Scientist: Which surface of the target, an acetyltransferase, does this 87-residue minibinder cover?

The target sequence is: MPPSQIAEREAIIRRLFCKTKERFLLEQPFYCDYGYNIEIGENFYANMNCVILDEAKVTFGDNVFIAPSCGFYTAGHPLDVEQRNRGLEYARPIRVGNNVWIGAQVCVLPGVTIGDNTVIGAGSVVNRDIPANVIAAGNPCRVIREITEEDKTKYLL

The starting binder is: GLVRERRVRFPITRPPHEYLRAVAESLERAFPDIAFVVAKAGPPEDGRLTVRVLYPVPEEIRDDDEAREELAEAIEEVAREAAARLN

Predicted structure:
């Protein structure tokens, strides 16, 4: 991707989103509903095929890294058939804290908060709040364990 | 670079996301050297959708007010025609 196209896309994102900071990068393609309900922090990075359906607010803290093909969906339909057939929808905000790493192909559902420093394993469906300082994964996504000082040596080449 | 945003309002008979896709595809086809982002300006009102079309102003026309306005009008027409084809 030419550097001029990177700068043009950055300028578009600054105008599209409610709030941005100085450094961020969203790889293409990227899709959202409105844009003006999205806030991103400093050093935000999203890999390709990120989808943010911002019917309600979607906020990301600083140093958030999002792997490819993740979705953040604030909108849903009622479980009740009659209500759904009438076209009723709801929207609930999504909040992602600071220093969060979200693995590839993760779906974050309406109303979820993901705490600071947390890692979400690839392929997870996050249907409830996830606390800070954990590794969580699965469908449905659940806490596997806390992140500890031992993890400083677990990423080895 | 200079980014411009145009708001385009048109009637709809389908879910709004279908219009966002159709408008974006039509704009990319009509203006292959311009990067577009198409989003909603708000929920539909009175059976109409307003979309936000964001694009970088081409360098060669940055200081040409008439050319910039002509491009903006062409973009709006492409968007309205794309929406009309879905209806």
């Amino acid at each position: 991707m030419p550097p001029s196209q990177i700068a043009e896309r950055e300028a578009i994102i600054r105008r599209l989103f409610c709030k941005t900071k100085e450094r961020f990068l969203l790889e293409q393609p990227f899709y959202c509903d409105y844009g003006y309900n999205i806030e991103i922090g400093e050093n935000f990075y999203a890999n390709m095929n990120c989808v943010i359906l911002d019917e309600a607010k979607v906020t990301f803290g600083d140093n958030v890294f999002i792997a490819p093909s993740c979705g953040f969906y604030t909108a849903g339909h009622p479980l009740d058939v009659e209500q759904r057939n009438r076209g009723l929808e709801y929207a609930r905000p999504i909040r992602v804290g600071n220093n969060v790493w979200i693995g590839a192909q993760v779906c974050v559902l309406p109303g979820v908060t993901i705490g600071d420093n947390t890692v979400i394993g690839a392929g997870s469906v996050v249907n409830r709040d996830i606390p800070a300082n954990v590794i969580a994964a699965g469908n449905p996504c659940r806490v596997i364990r806390e992140i500890t000082e031992e993890d400083k040596t677990k990423y080895l080449l | 670079g200079l980014v411009r945003e145009r708001r385009v309002r048109f009637p709809i008979t389908r879910p709004p996301h279908e219009y966002l896709r159709a408008v974006a595809e039509s704009l990319e086809r009509a203006f292959p050297d311009i990067a577009f982002v198409v989003a909603k300006a708000g929920p539909p009102e009175d059976g109409r959708l307003t979309v936000r079309v964001l694009y970088p102003v081409p360098e060669e026309i940055r200081d040409d007010d008439e050319a910039r306005e002509e491009l903006a009008e062409a973009i709006e027409e492409v968007a309205r025609e794309a929406a009309a084809r879905l209806n």

Colleague: It covers a helical stretch bearing the target's E8, I12, R15 and L16, and a loop bearing its D33 and Y34. Every structure and binding effect we discuss is computed rather than measured. Each variant is compared with the baseline, the best design so far.

Scientist: How would you characterise the impact of K40->R on the bound state?

Colleague: It is predicted to be greatly destabilised. K40, on the binder's second strand, packs against target D33 and Y34, making a salt bridge and a backbone hydrogen bond with D33. Arginine keeps the charge but yields no reliable pose, so its bulkier tip may not fit.

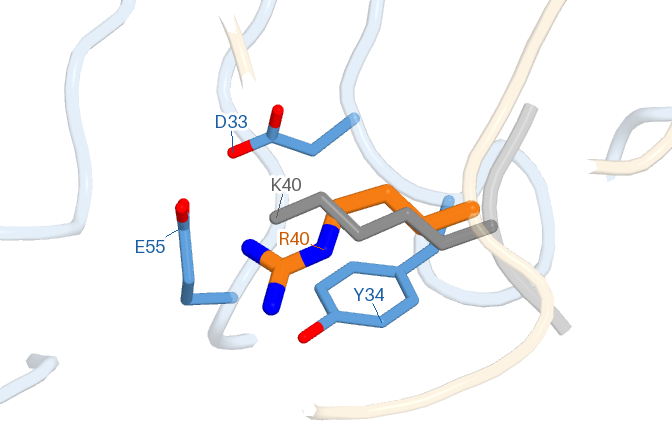
K40->R beside target D33, Y34 and E55, with the old side chain gray, the new one orange and target residues blue. The close-ups each come from a single predicted structure, whose polar contacts are dashed; the description keeps to bonds found in a majority of the models.

Scientist: In which direction do G1->P and R4->E together shift affinity?

Colleague: Sharply upward, by prediction, and both swaps enter the baseline. Glycine only grazes target A11, whereas proline rests against A7, E8 and A11. On the first strand, R4 has no lasting contact, while E4 brushes target R15. Binder V3 also gains a backbone hydrogen bond to R15. Added packing and a more compatible charge could each help.

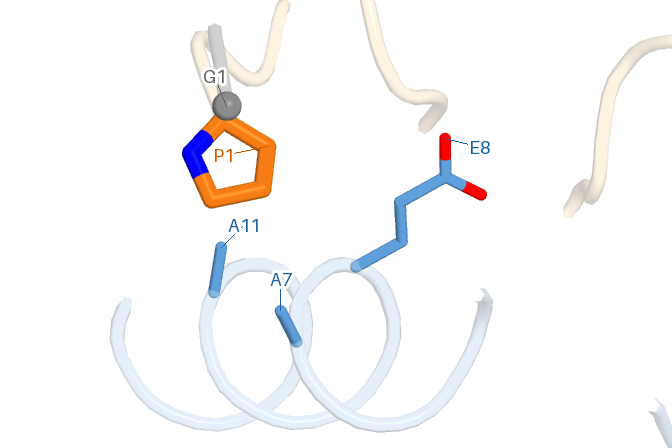
G1->P with target A7, E8 and A11.

Scientist: After A39->Y, does the binder bind more or less avidly?

Colleague: Far less avidly, the prediction suggests. This second-strand alanine sits against target Y34, and tyrosine leaves the binder without a convincing placement. There is probably too little room for a ring.

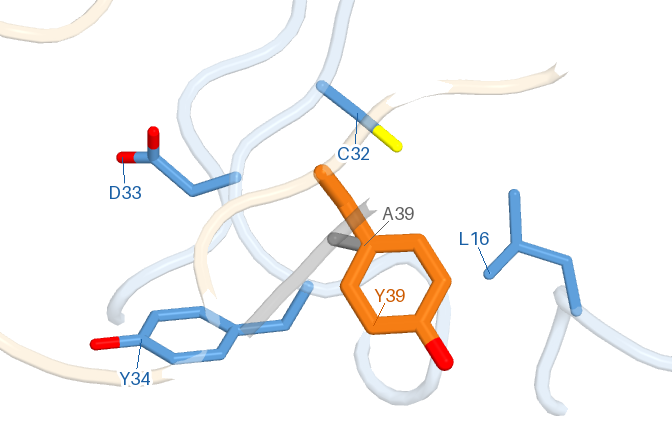
A39->Y with target L16, C32, D33 and Y34.

Scientist: Will the target be bound less tightly after L20->I?

Colleague: No, about equally tightly in the model, so leucine stays. From the binder's first helix, it leans on target Y31. Isoleucine loses that steady contact, which therefore seems dispensable.

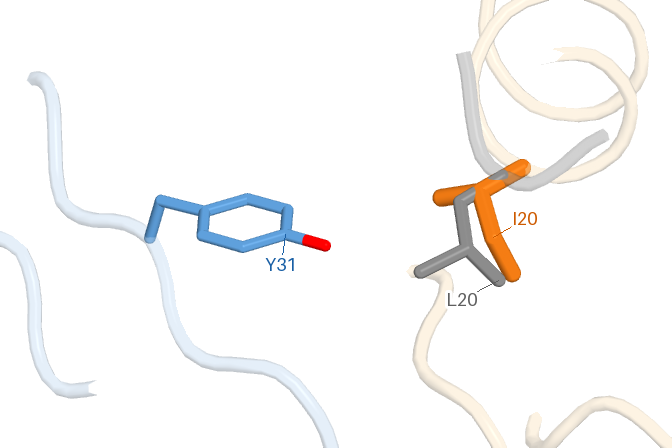
L20->I with target Y31.

Scientist: Is E5->W with R52->H an upgrade?

Colleague: No, a large predicted downgrade. Binder E5 forms a salt bridge with target R15, while R52, on the third strand, hydrogen-bonds to the target backbone at R15, L16 and Y34. The variant has no dependable pose. Tryptophan lacks the charge and histidine the reach, so either could be responsible.

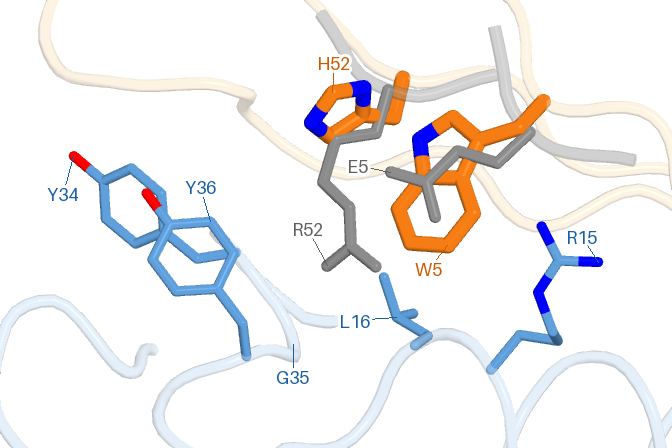
R52->H and E5->W with target R15, L16, Y34, G35 and Y36.

Scientist: What happens to affinity when A41->L and L54->T are introduced?

Colleague: Predicted affinity falls steeply. The binder's loop residue A41 makes a backbone hydrogen bond to target Y36, and its third-strand L54 nestles against target I12, R15 and L16. No credible complex emerges afterwards. Threonine may be too small and polar for that greasy patch, or leucine may crowd the loop.

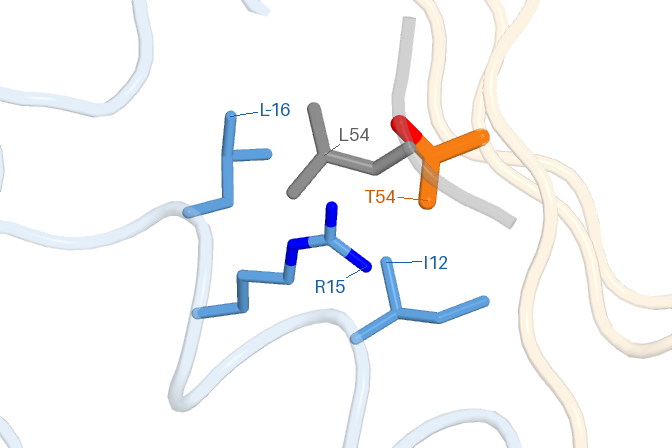
L54->T with target I12, R15 and L16.

Scientist: How does V37->M affect the bound state?

Colleague: The modelled complex is stabilised, and methionine joins the baseline. Both side chains reach from the second strand to target I12 and L16. Since the partners are unchanged, the longer, flexible methionine may simply fill that hydrophobic space better.

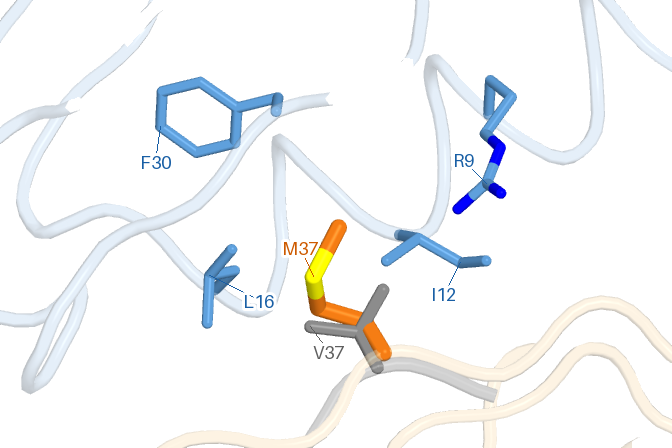
V37->M with target R9, I12, L16 and F30.

Scientist: Which way does affinity move with P1->I and E5->D?

Colleague: Neither way appreciably, as computed, so the baseline stands. Isoleucine covers target A7, E8 and A11 as proline does, and aspartate keeps the salt bridge to target R15. Hydrogen bonds from binder V3 to target R15 and binder R52 to target L16 disappear without evident net cost.

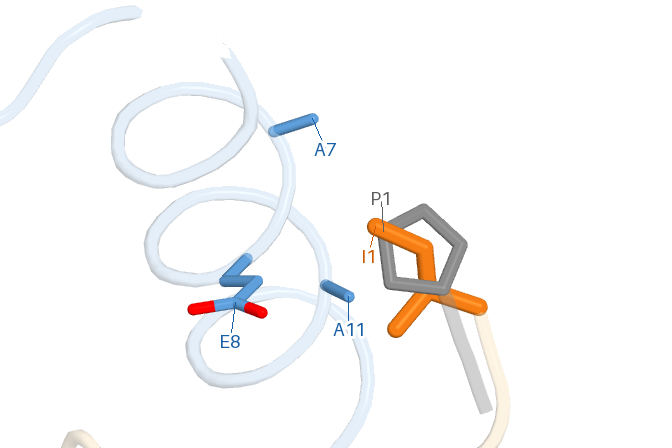
P1->I with target A7, E8 and A11.

Scientist: Is binding more or less avid after G42->W and P56->R?

Colleague: Less avid, according to the prediction. In the binder's loop, tryptophan merely skims target Y34 and Y36, like glycine. On the third strand, arginine meets target E8, like proline, without forming a salt bridge. Binder P1 loses its packing against target A7 and E8, and binder R52 against target L16, so one or both swaps may disturb the wider fit.

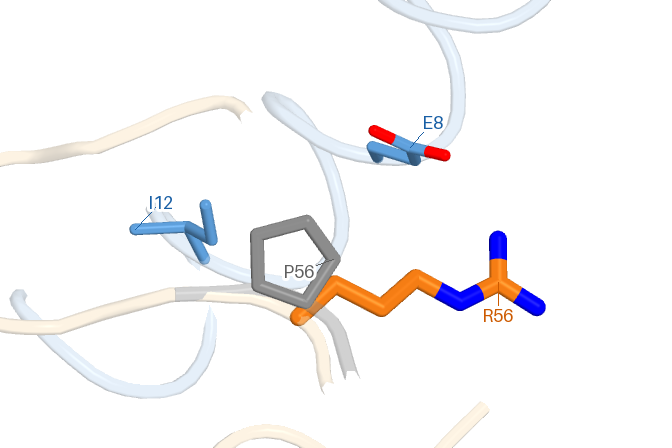
P56->R with target E8 and I12.

Scientist: Does E5->M loosen the hold on the target?

Colleague: No, the expected hold is about the same, and glutamate stays. Methionine trades the salt bridge for a glancing contact with target R15, and binder R52 loses its contacts with target R15 and L16. The bridge apparently contributes little, perhaps because water competes for the charges.

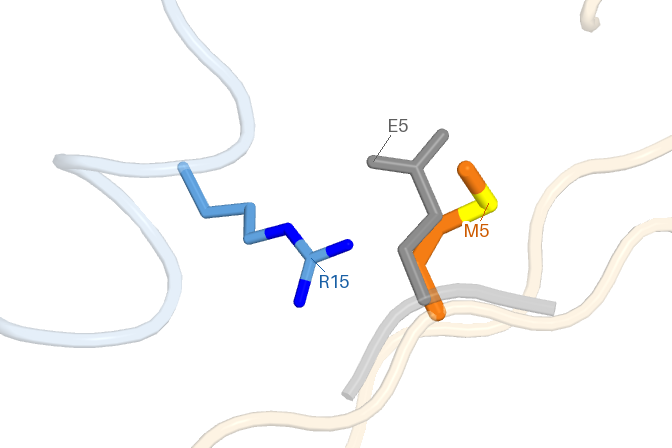
E5->M with target R15.

Scientist: Does L20->F count as an upgrade?

Colleague: No, a major downgrade in predicted binding. Leucine lies against target Y31, which phenylalanine hardly reaches. That alone explains little, since isoleucine loses the contact harmlessly. The ring might instead disrupt packing around the binder's own helix.

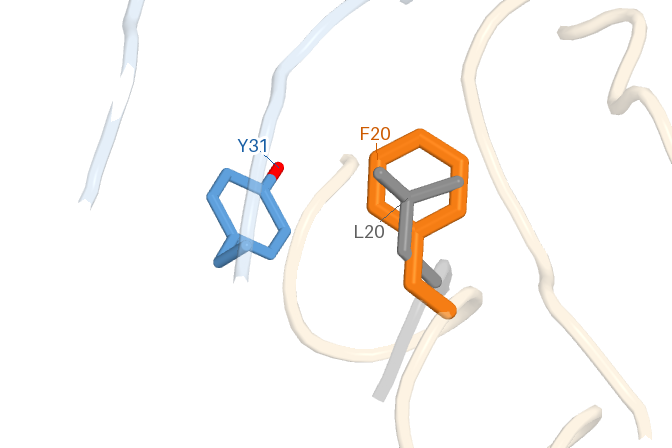
L20->F with target Y31.

Scientist: What does P56->A do to affinity?

Colleague: Computed affinity rises, and alanine is carried forward. It keeps proline's contact with target E8. Binder A35 gains packing against target R9, although binder R52 loses its hydrogen bond to target R15 and its packing against L16. Proline constrains a backbone and often suits strands poorly, so alanine may let this one settle better.

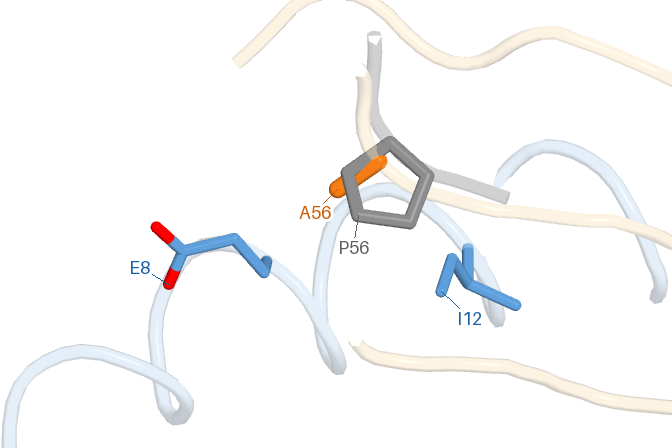
P56->A with target E8 and I12.

Scientist: What is the impact of V3->Q with E5->Q on the bound state?

Colleague: It is strongly destabilised in the model. On the first strand, V3 contacts target A11, I12 and R15, but Q3 retains only A11. Q5 gives up the salt bridge to target R15. Because E5->M tolerates that loss, the missing valine is the likelier cause, though it is never swapped alone.

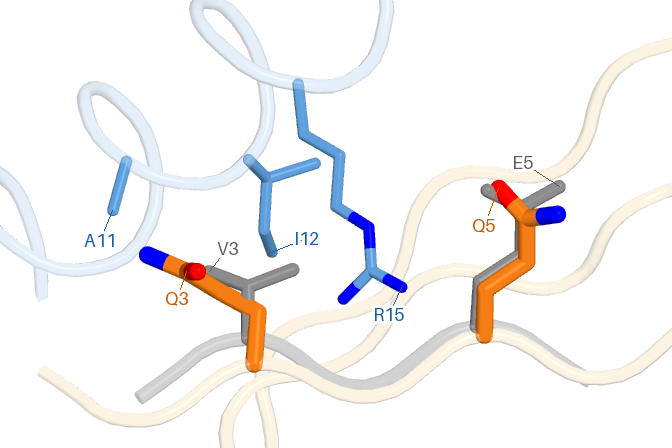
V3->Q and E5->Q with target A11, I12 and R15.

Scientist: Predict the direction in which M37->D shifts affinity.

Colleague: Downward; affinity is expected to drop. Methionine spans target I12 and L16, while aspartate reaches only I12. Binder F36 gains a backbone hydrogen bond to target R9, but that probably cannot repay the cost of placing a charge against hydrophobic side chains.

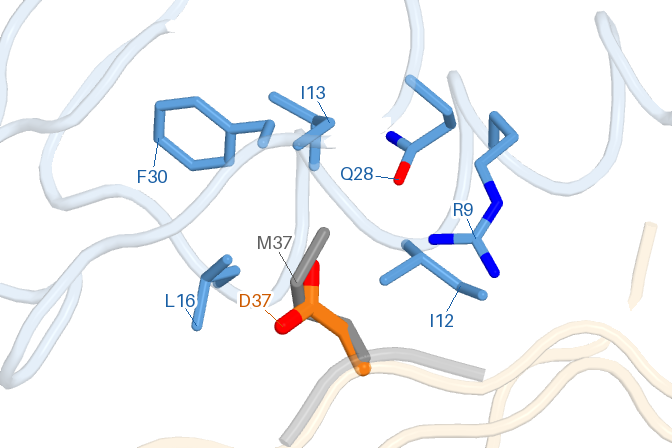
M37->D with target R9, I12, I13, L16, Q28 and F30.

Scientist: With K40->Y and A56->V, is the target bound more or less avidly?

Colleague: Much less avidly, by prediction. Tyrosine preserves lysine's backbone hydrogen bond and packing, but not its salt bridge to target D33. Valine touches target I12 as well as E8. The binder shifts, and its P1, A35 and L54 lose target E8, R9 and I12, respectively. Lost charge or added bulk could explain this.

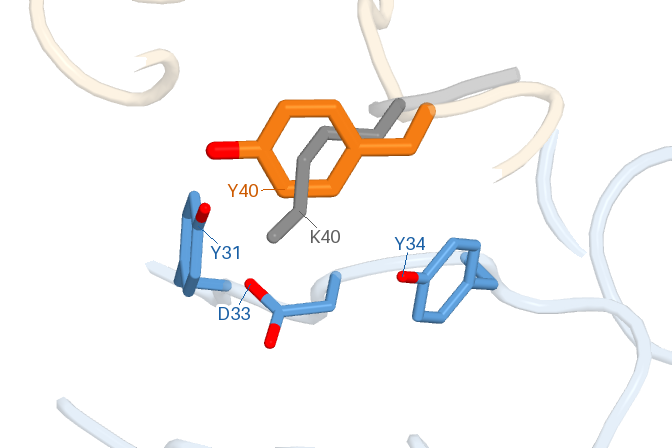
K40->Y with target Y31, D33 and Y34.

Scientist: Will the target be held less tightly after A39->F?

Colleague: Yes, far less tightly, as modelled. Alanine contacts target Y34, whereas phenylalanine meets L16 and C32. Binder M37 exchanges target L16 for I13, binder E5 loses its salt bridge, and binder A35 leaves target R9. As with tyrosine, the ring seems too big for this spot.

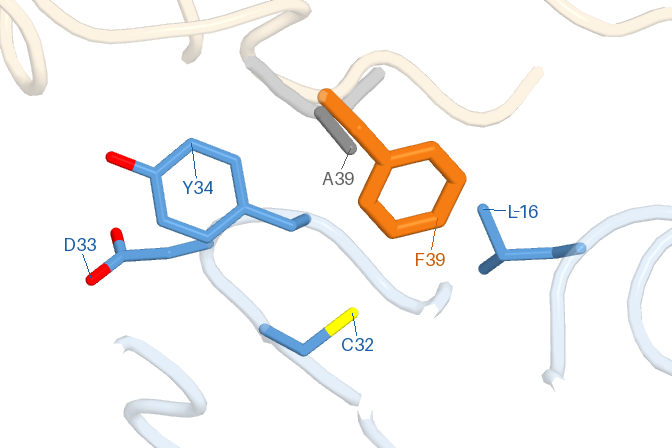
A39->F with target L16, C32, D33 and Y34.

Scientist: Is E4->W an upgrade?

Colleague: No, more of a sidegrade in predicted binding, so it is not kept. Glutamate only brushes target R15, and tryptophan finds no regular partner. A negative charge here appears unnecessary.

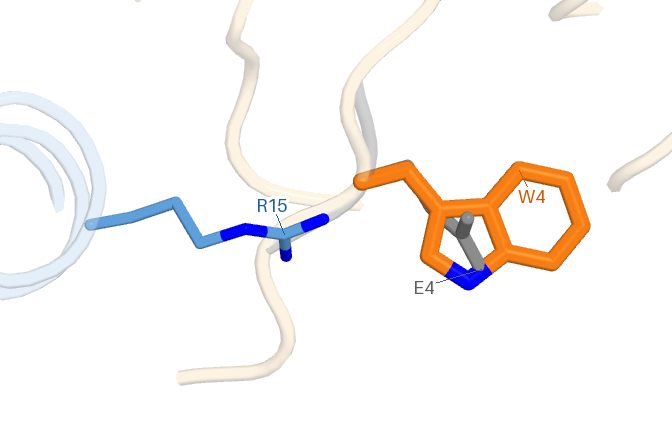
E4->W with target R15.

Scientist: What happens to affinity with F36->I?

Colleague: Predicted affinity holds roughly steady, and the baseline stays. Either side chain at this second-strand position makes only light contact with target R9 and I12. Binder M37 gains target I13 while binder A35 loses target R9, changes that may offset each other.

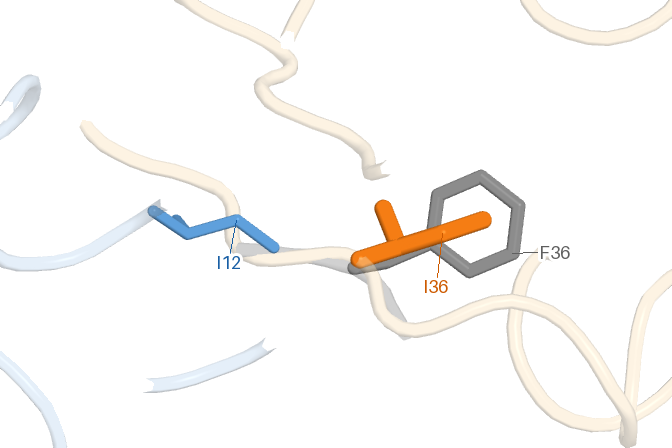
F36->I with target I12.

Scientist: Which design comes out best overall?

Colleague: The one carrying G1->P, R4->E, V37->M and P56->A. It has a confidently modelled interface and is predicted to bind far better than the start.

Its sequence is: PLVEERRVRFPITRPPHEYLRAVAESLERAFPDIAFMVAKAGPPEDGRLTVRVLYAVPEEIRDDDEAREELAEAIEEVAREAAARLN

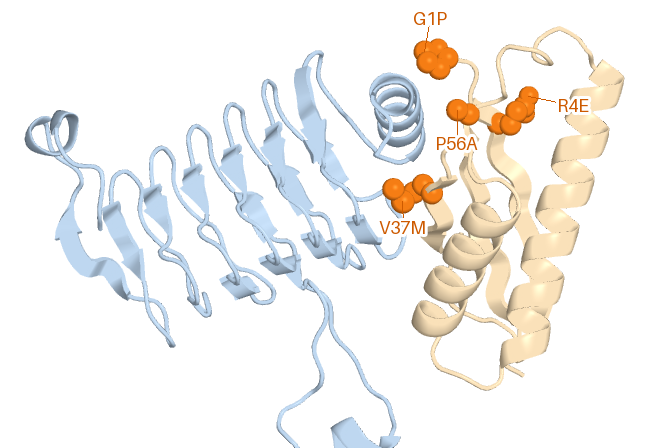
The whole final complex, with the target pale blue, the binder pale orange and side chains that differ from the start as orange spheres.

Scientist: So what does this target want from a binder?

Colleague: The predictions favor hydrophobic cover around target I12 and L16, supplied by binder V3, M37 and L54, with the clearest evidence for methionine at 37. Against target D33 and Y34, they favor a small alanine at binder position 39 and lysine at 40. Near target E8, they favor alanine over proline at binder position 56, and proline or isoleucine appears suitable at 1. Binder R52 hydrogen-bonds to the target backbone, though its separate worth is unknown.

Binder positions 4, 5 and 36 look more forgiving. The predictions argue against aromatic rings at 39, phenylalanine at 20, aspartate at 37 and even arginine at 40, and, less certainly, against polar side chains at 3 and 54.